TraW is a protein of the type-F conjugative transfer system, the machinery bacteria use to pass DNA between cells. The version targeted here comes from Nitrospirota, and the sequence may cover just one domain.

Target sequence: MLSSFLSLLFILNLGVHGQTYNIEEPDLQAEIERQAKDPQIGQELSENVRKSYMVDIYLPDVKEKSKRDMSFTYMVPEDLIIDGRAVAKKGQVINVLEKVKLTTKYLFLKDYQMPLFDRLTKKDRNIAAIVIQGDLLPIIEKYPNHRIYIGSRQLIEKFGITGVPAMVYQDGMSIIVEEIPYVTKH

The binder is a 68-residue miniprotein with two helices.

Starting design: SEYEKMMMIFILSDAMKKALKQMSEVKELKKRAKKLSKKEKEKIDKEEKKLTPQIAKLMEMMDKLGEQ

Backbone model:
Amino acid sequence: MLSSFLSLLFILNLGVHGQTYNIEEPDLQAEIERQAKDPQIGQELSENVRKSYMVDIYLPDVKEKSKRDMSFTYMVPEDLIIDGRAVAKKGQVINVLEKVKLTTKYLFLKDYQMPLFDRLTKKDRNIAAIVIQGDLLPIIEKYPNHRIYIGSRQLIEKFGITGVPAMVYQDGMSIIVEEIPYVTKH
Amino acid sequence: SEYEKMMMIFILSDAMKKALKQMSEVKELKKRAKKLSKKEKEKIDKEEKKLTPQIAKLMEMMDKLGEQ
């Protein structure tokens, strides 16, 4: 009971200070280009950059397609009154997706699953890749005009992703998680 | 960025879920107030007074996130 309250206070303090949870890395392409301008450190820096952009979050490859909805709907249990004014009413529904819209679909995948991203992004411009395992440097070099992100254990856990490739997107008032089987040719 | 929005959706929603659950628990404890000591009642009232502005702040943060 009270331990959950302490977790809430920690989150609220972050929000009060104007900070958000940031799991994104800096713009990898811009950082690589900036560091590559110095020829004295170019090769050593390339090795350091390569190490910095290796990702190793284990998930199995998806064998069977699945699709599920995630609800963000919560109900106010009693009137909330501040300074004699009701800020929320008992039974009122709160859903963050009423206020925030996601237009991007996020494809979680491993580096060798990038051909699926390539195929899908030709049909839908609003797809970004989230790489959970492998070497990001060749991917950034091959897809310089695409949105490529480093995977996060926190996001994988929050979405309940159990295998990759997995697509995450908003549909109305829900977040959809689709696990998509993909067989690579090697 | 929308990537940061995605993380904030979860952070704010998880915080709201926990705060509303705690408010429900406080409501149940207040129904049993006659069985509680004076110190216990004061502790429950203090916790409720903390929760209400926290929930209001979370609602405000959700509104601000939607404006980005």

The site is a largely hydrophobic stretch of TraW. Binder helix 1 runs from the target's Tyr106, Leu155 and Phe159 past Phe72 toward Pro77, while helix 2 lies along the target's Leu80, Ile94 and Val100. All structures and binding effects here are computed, and none should be taken as an experimental measurement.

Each variant adds mutations to the template, meaning the best binder so far. The modelled pose shifts in every variant, so contacts can also change far from a mutation.

Is the combination of Y3V, L65G and G66I harmful or helpful?

Prediction: very harmful, apparently. The binder's Tyr3 rests against the target's Ile130, Tyr149 and Leu155, and its backbone hydrogen-bonds to Tyr106. Valine keeps only Tyr149. At the end of helix 2, Gly65 gives up leucine's grip on the target's Val100, although Ile66 now reaches that residue. Lost packing is a plausible cause, but the mutations cannot be judged separately. The starting design remains the template.

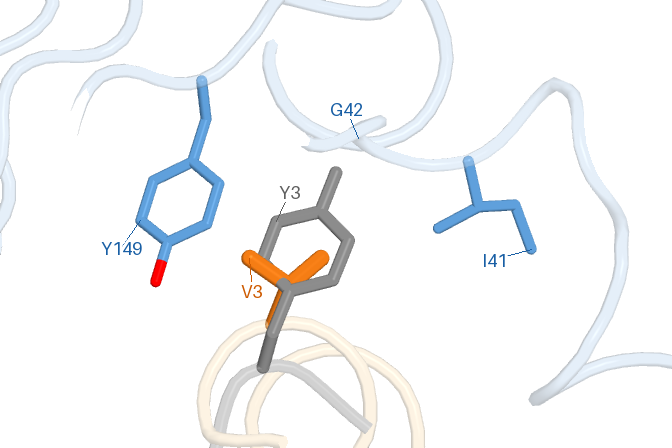
Y3V near the target's Ile41, Gly42 and Tyr149, with the old binder overlaid on the new pose, the old side chain in gray, the new one in orange and target residues in blue. Dashes in these pictures mark polar contacts in a single prediction; the text goes by what most predictions agree on, which may be fewer bonds.

Can the variant with M6F and F10P out-bind the template?

Prediction: yes, it can. In helix 1, Met6 sits among the target's Leu102, Tyr106, Leu155 and Phe159. Phenylalanine keeps these and also reaches Phe108, Ile130 and Val168, suggesting that a rigid ring fills this hydrophobic pocket more fully.

One turn along, Pro10 retains the target's Lys158 and Phe159 but loses Met70 and Phe72. Proline usually strains a helix, so it may be merely tolerated, or it may make room for the new ring. Both mutations enter the template.

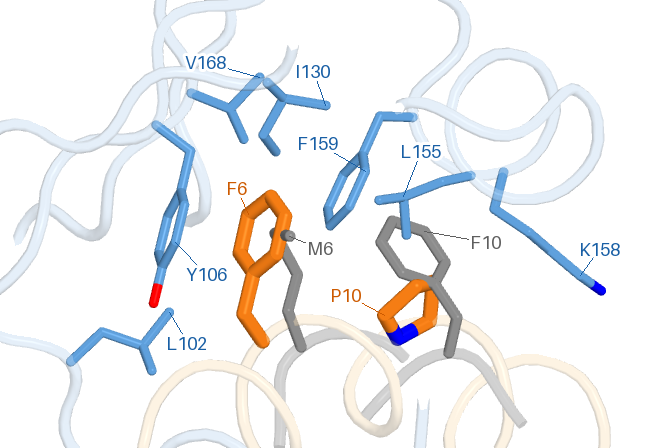
M6F and F10P with the target's Leu102, Tyr106, Ile130, Leu155, Lys158, Phe159 and Val168.

Are Y3W, I11Y and I55H likely to strengthen binding?

Prediction: no, they probably weaken it. Trp3 keeps tyrosine's partners and adds the target's Gly42 and Leu155. Tyr11 extends from the target's Lys158 to Gln35 and Ala36, and His55 stays on Leu80 while hydrogen-bonding to Tyr74.

Elsewhere, though, the binder's Glu2 loses its contact with Leu102 and a hydrogen bond to Thr104, and its Ile9 leaves Leu97. The bulkier rings may gain their contacts by unseating helix 1. The template stands.

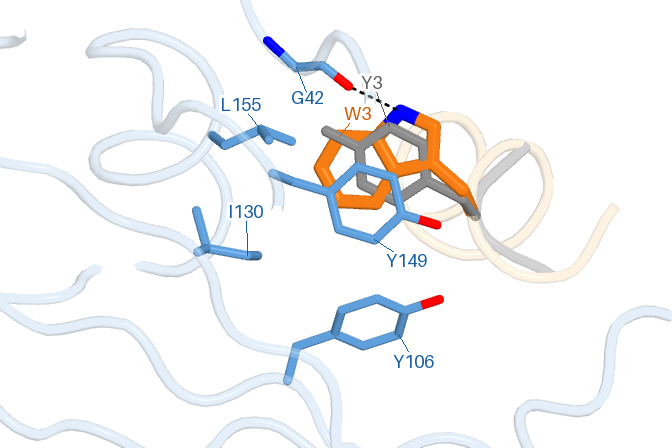
Y3W with the target's Gly42, Tyr106, Ile130, Tyr149 and Leu155, the old binder overlaid on the new pose.

Is pairing E2D with I55V an upgrade?

Prediction: no, more of a sidegrade. Both mutations shorten a side chain without changing its character. Like Glu2, Asp2 touches the target's Leu102 and hydrogen-bonds to the Thr103–Thr104 loop, and it adds bonds to Tyr106. Val55 still meets the target's Leu80. The same jobs seem to get done, and neither mutation is kept.

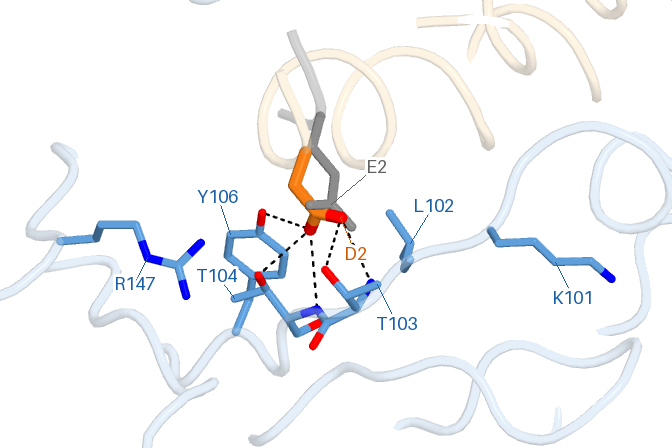
E2D beside the target's Leu102, Thr103, Thr104 and Tyr106.

Do F6Q and L20M leave the binder's affinity intact?

Prediction: yes, affinity is about intact. Gln6 abandons most of the hydrophobic pocket, keeping the target's Leu102 and hydrogen-bonding to Thr103 and Tyr106. The binder's neighbouring Met7 picks up Tyr106 and Phe159. Farther along helix 1, Met20 settles on the target's Val76 and Pro77, which Leu20 only grazes. These gains may offset the missing ring, but the template does not change.

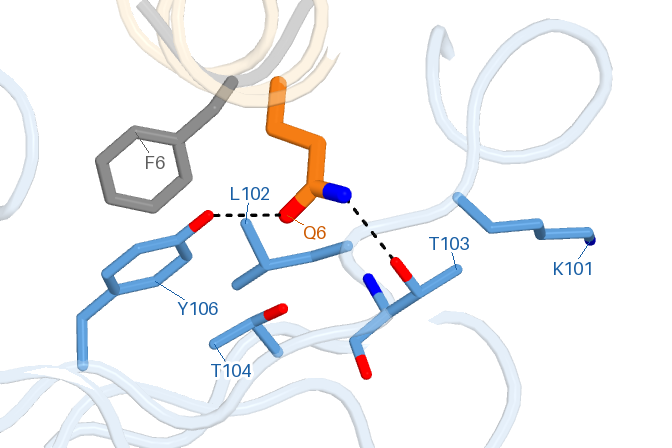
F6Q near the target's Leu102, Thr103 and Tyr106, with the old binder overlaid on the new pose.

Briefly: what do F6A and D63E do to binding?

Prediction: they impair it severely. Of all the target residues around Phe6, alanine touches only Tyr106, and it has no side-chain hydrogen bonds to offer in exchange. In helix 2, Glu63 preserves aspartate's salt bridge to the target's Lys99. The emptied pocket is the more visible change, although this pair cannot establish it as the cause. Both mutations are dropped.

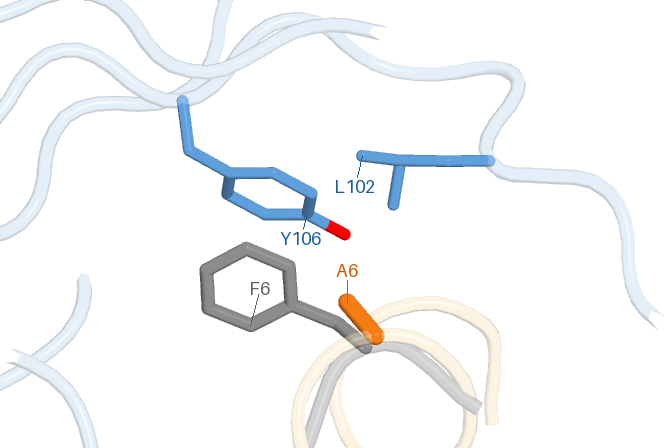
F6A with the target's Leu102 and Tyr106, the old binder overlaid on the new pose.

Are M7Q, M23I and P53T together harmful or helpful?

Prediction: helpful, apparently. The mutated residues themselves explain little. Gln7 lies against the target's Leu155 as methionine does, Ile23 loosens the contact with Pro77, and Thr53, like proline, only brushes Ile82.

The gains appear elsewhere: the binder's Lys49 forms a salt bridge with the target's Asp83, its Thr52 reaches Val87, and its Leu20 meets Val76. Removing a proline may let helix 2 sit better, though that is only an inference. All three mutations join the template.

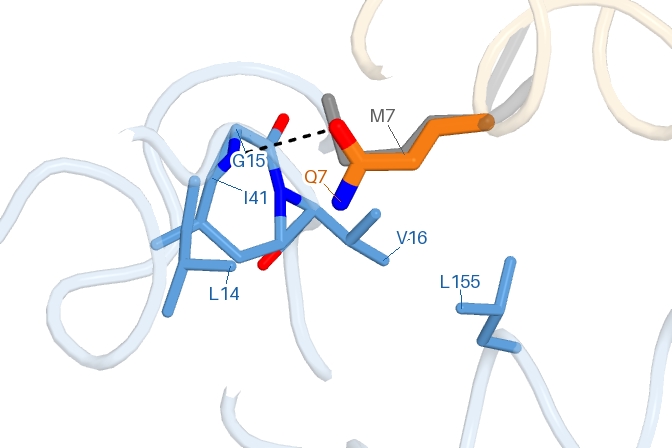
M7Q with the target's Leu14, Gly15, Val16, Ile41 and Leu155.

Can a variant carrying S1H and F6A out-bind this template?

Prediction: no, it ties. Binder position 1 has no lasting contact as either serine or histidine, and Ala6 again keeps only the target's Tyr106. This time, the binder's Glu2 and Tyr3 gain backbone hydrogen bonds to Tyr106, and Tyr3 also bonds to the backbone of Ile150.

Those bonds may compensate for the vacant pocket. Since the template and the accompanying mutation both differ from the earlier alanine variant, the value of Phe6 seems to depend on context. The template keeps Ser1 and Phe6.

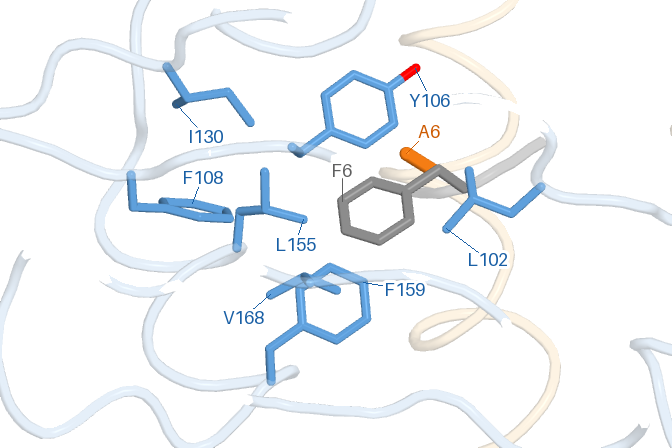
F6A amid the target's Leu102, Tyr106, Phe108, Ile130, Leu155, Phe159 and Val168.

Are T53L and M61R likely to strengthen binding?

Prediction: no, they are probably neutral. Leu53 makes a hydrophobic contact with the target's Ile82, which threonine scarcely reaches. Arg61, however, loses methionine's contact with the target's Ile32 and finds no stable replacement. A gain and a loss on helix 2 may cancel, and neither mutation is carried forward.

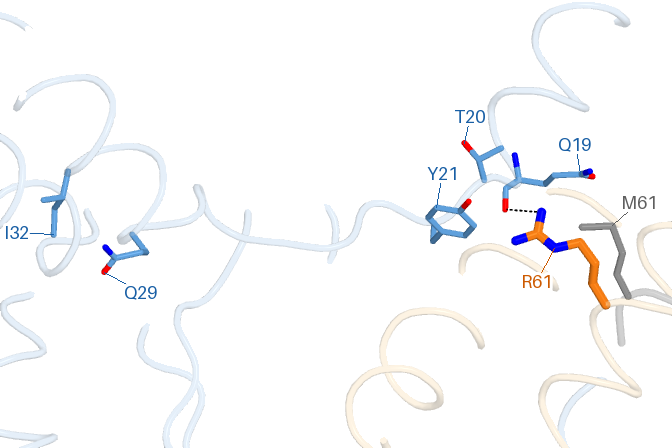
M61R near the target's Tyr21, Gln29 and Ile32.

Is K18R with S24D an upgrade?

Prediction: no, another sidegrade. The binder's Lys18 has no regular partner, and arginine brings its positive charge close to the target's Lys158, an unpromising pairing. Asp24 touches the target's Pro77 just as serine does. Neither helix 1 mutation adds an attractive contact of its own, and the template stays.

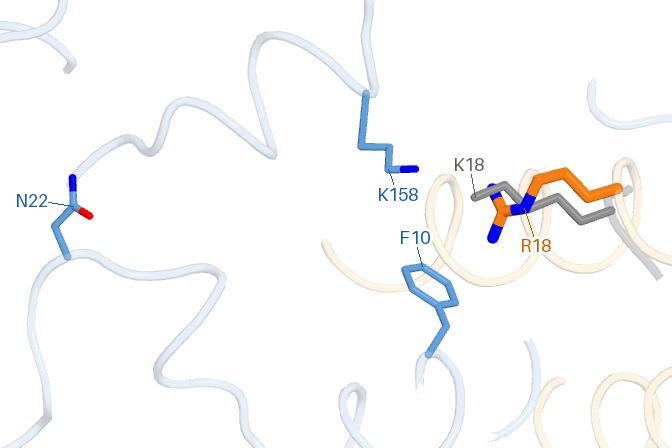
K18R with the target's Phe10, Asn22 and Lys158.

Do K50R, L65Q and G66L leave affinity intact?

Prediction: no, affinity drops. Binder position 50 stays clear of the target as lysine or arginine. Gln65 loses leucine's contact with the target's Val100, and Leu66 only skims Lys99 and Val100, much as glycine does.

This echoes the first variant, which also loses the contact at position 65. Both replace Gly66 with something bulky as well, so either change could matter. These mutations are discarded.

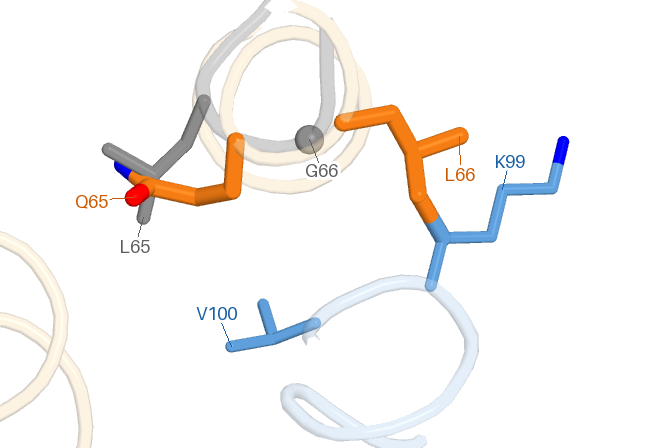
G66L and L65Q beside the target's Lys99 and Val100.

Briefly: how do L20Q, I55V and L58Y affect binding?

Prediction: they impair it badly. Polar Gln20 leaves the target's Val76 for Tyr74, and the binder's Ser24 loses Pro77. Val55 keeps the target's Leu80, while Tyr58 loses even leucine's faint contact with Leu28 and Ile32.

I55V appears in an earlier neutral variant, so suspicion falls on the other two. Methionine at position 20 also appears in a tie, hinting that this spot prefers a nonpolar side chain. The template is unchanged.

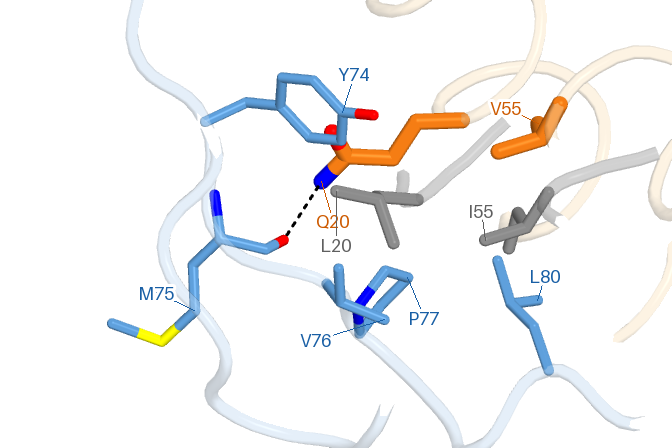
L20Q and I55V with the target's Tyr74, Met75, Val76, Pro77 and Leu80.

Are S13Y and M16Y harmful or helpful?

Prediction: very harmful, apparently. In the middle of helix 1, little Ser13 touches the target's Phe72, and tyrosine extends to Thr73 and Tyr74. Tyr16 stays on the target's Ile94, methionine's partner.

Meanwhile the binder's Leu20, Ser24 and Met62 lose the target's Val76, Pro77 and Ile94, respectively. The two rings may act as a wedge, lifting other parts of the binder away. Neither is kept.

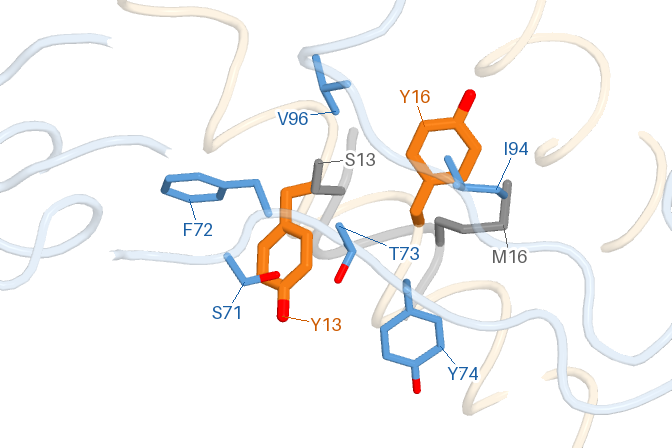
S13Y and M16Y against the target's Phe72, Thr73, Tyr74, Ile94 and Val96.

Can the variant with Q7R and L65E out-bind the template?

Prediction: no, it ties. Arg7 keeps glutamine's contact with the target's Leu155, reaches Ile41 and hydrogen-bonds to the backbone of Ala36, with no net benefit. Glu65 stays against the target's Val100 despite its charge. Alongside the glycine and glutamine variants, this suggests that keeping the contact may matter more than having leucine there, though Gly66 is also untouched this time. The template holds.

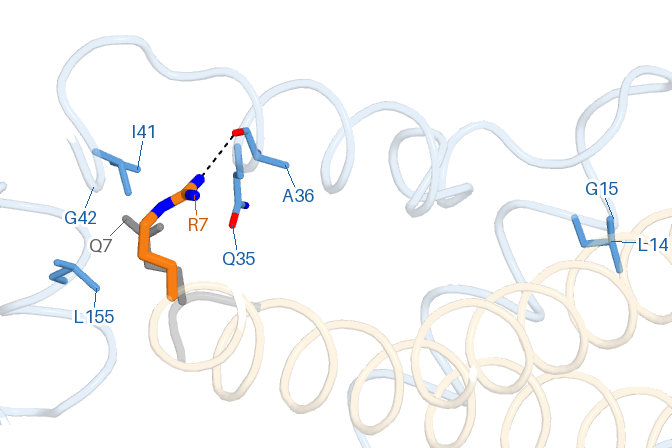
Q7R with the target's Gln35, Ala36, Ile41, Gly42 and Leu155.

Are E2L, F6W and D63E likely to strengthen binding?

Prediction: no, they probably weaken it. Leu2 cannot reproduce glutamate's hydrogen bonds to the target's Thr103 and Thr104. Trp6 remains in the pocket but, despite its size, loses the target's Phe108 and Leu155. Glu63 keeps the salt bridge to Lys99.

The lost hydrogen bonds and poorer fit are reasonable explanations. Still, both variants containing D63E fare worse, so that mild-looking mutation is not cleared. None of the three is adopted.

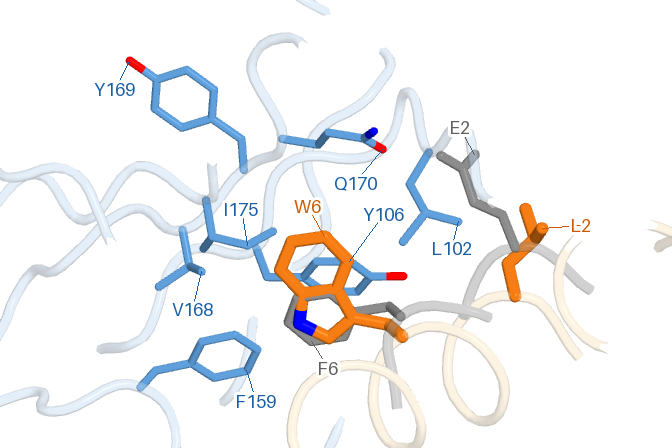
F6W and E2L with the target's Leu102, Tyr106, Phe159 and Val168.

The best design overall carries M6F, M7Q, F10P, M23I and P53T. It is predicted to bind far better than the starting design, and its interface is modelled with confidence.

Final design: SEYEKFQMIPILSDAMKKALKQISEVKELKKRAKKLSKKEKEKIDKEEKKLTTQIAKLMEMMDKLGEQ

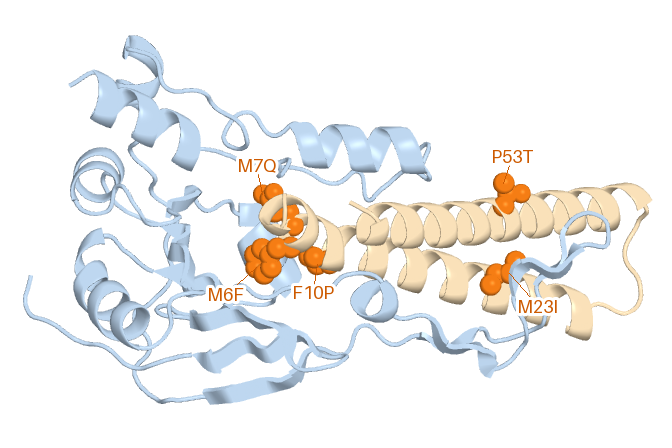
The final complex, with TraW in pale blue, the binder in pale orange and side chains that differ from the start as orange spheres.

So what does TraW want from a binder? At the start of helix 1, the predictions favor an acidic residue at position 2 to hydrogen-bond with the target's Thr103–Thr104 loop, and tyrosine at position 3 against Tyr106, Ile130 and Tyr149. They favor phenylalanine at position 6, paired with Pro10, for the pocket around the target's Leu102 and Phe159, although smaller residues can tie when other contacts appear.

Farther along, the favored design keeps position 13 small and places nonpolar, non-aromatic side chains at 9, 16 and 20, facing the target's Val96, Ile94 and Val76. Helix 2 does well without Pro53, with a branched aliphatic residue at 55 on the target's Leu80 and a side chain at 65 that stays on Val100. The binder's Asp14, Lys31, Lys49 and Asp63 form modelled salt bridges to Lys158, Glu78, Asp83 and Lys99, though none is tested alone.

The predictions argue against stripping the hydrogen bonds from position 2, crowding positions 13 and 16 with rings, making position 20 polar or enlarging Gly66, with the caveat that each comes bundled with other mutations. Above all, they favor side chains that keep both helices seated over bulk that merely adds local contacts.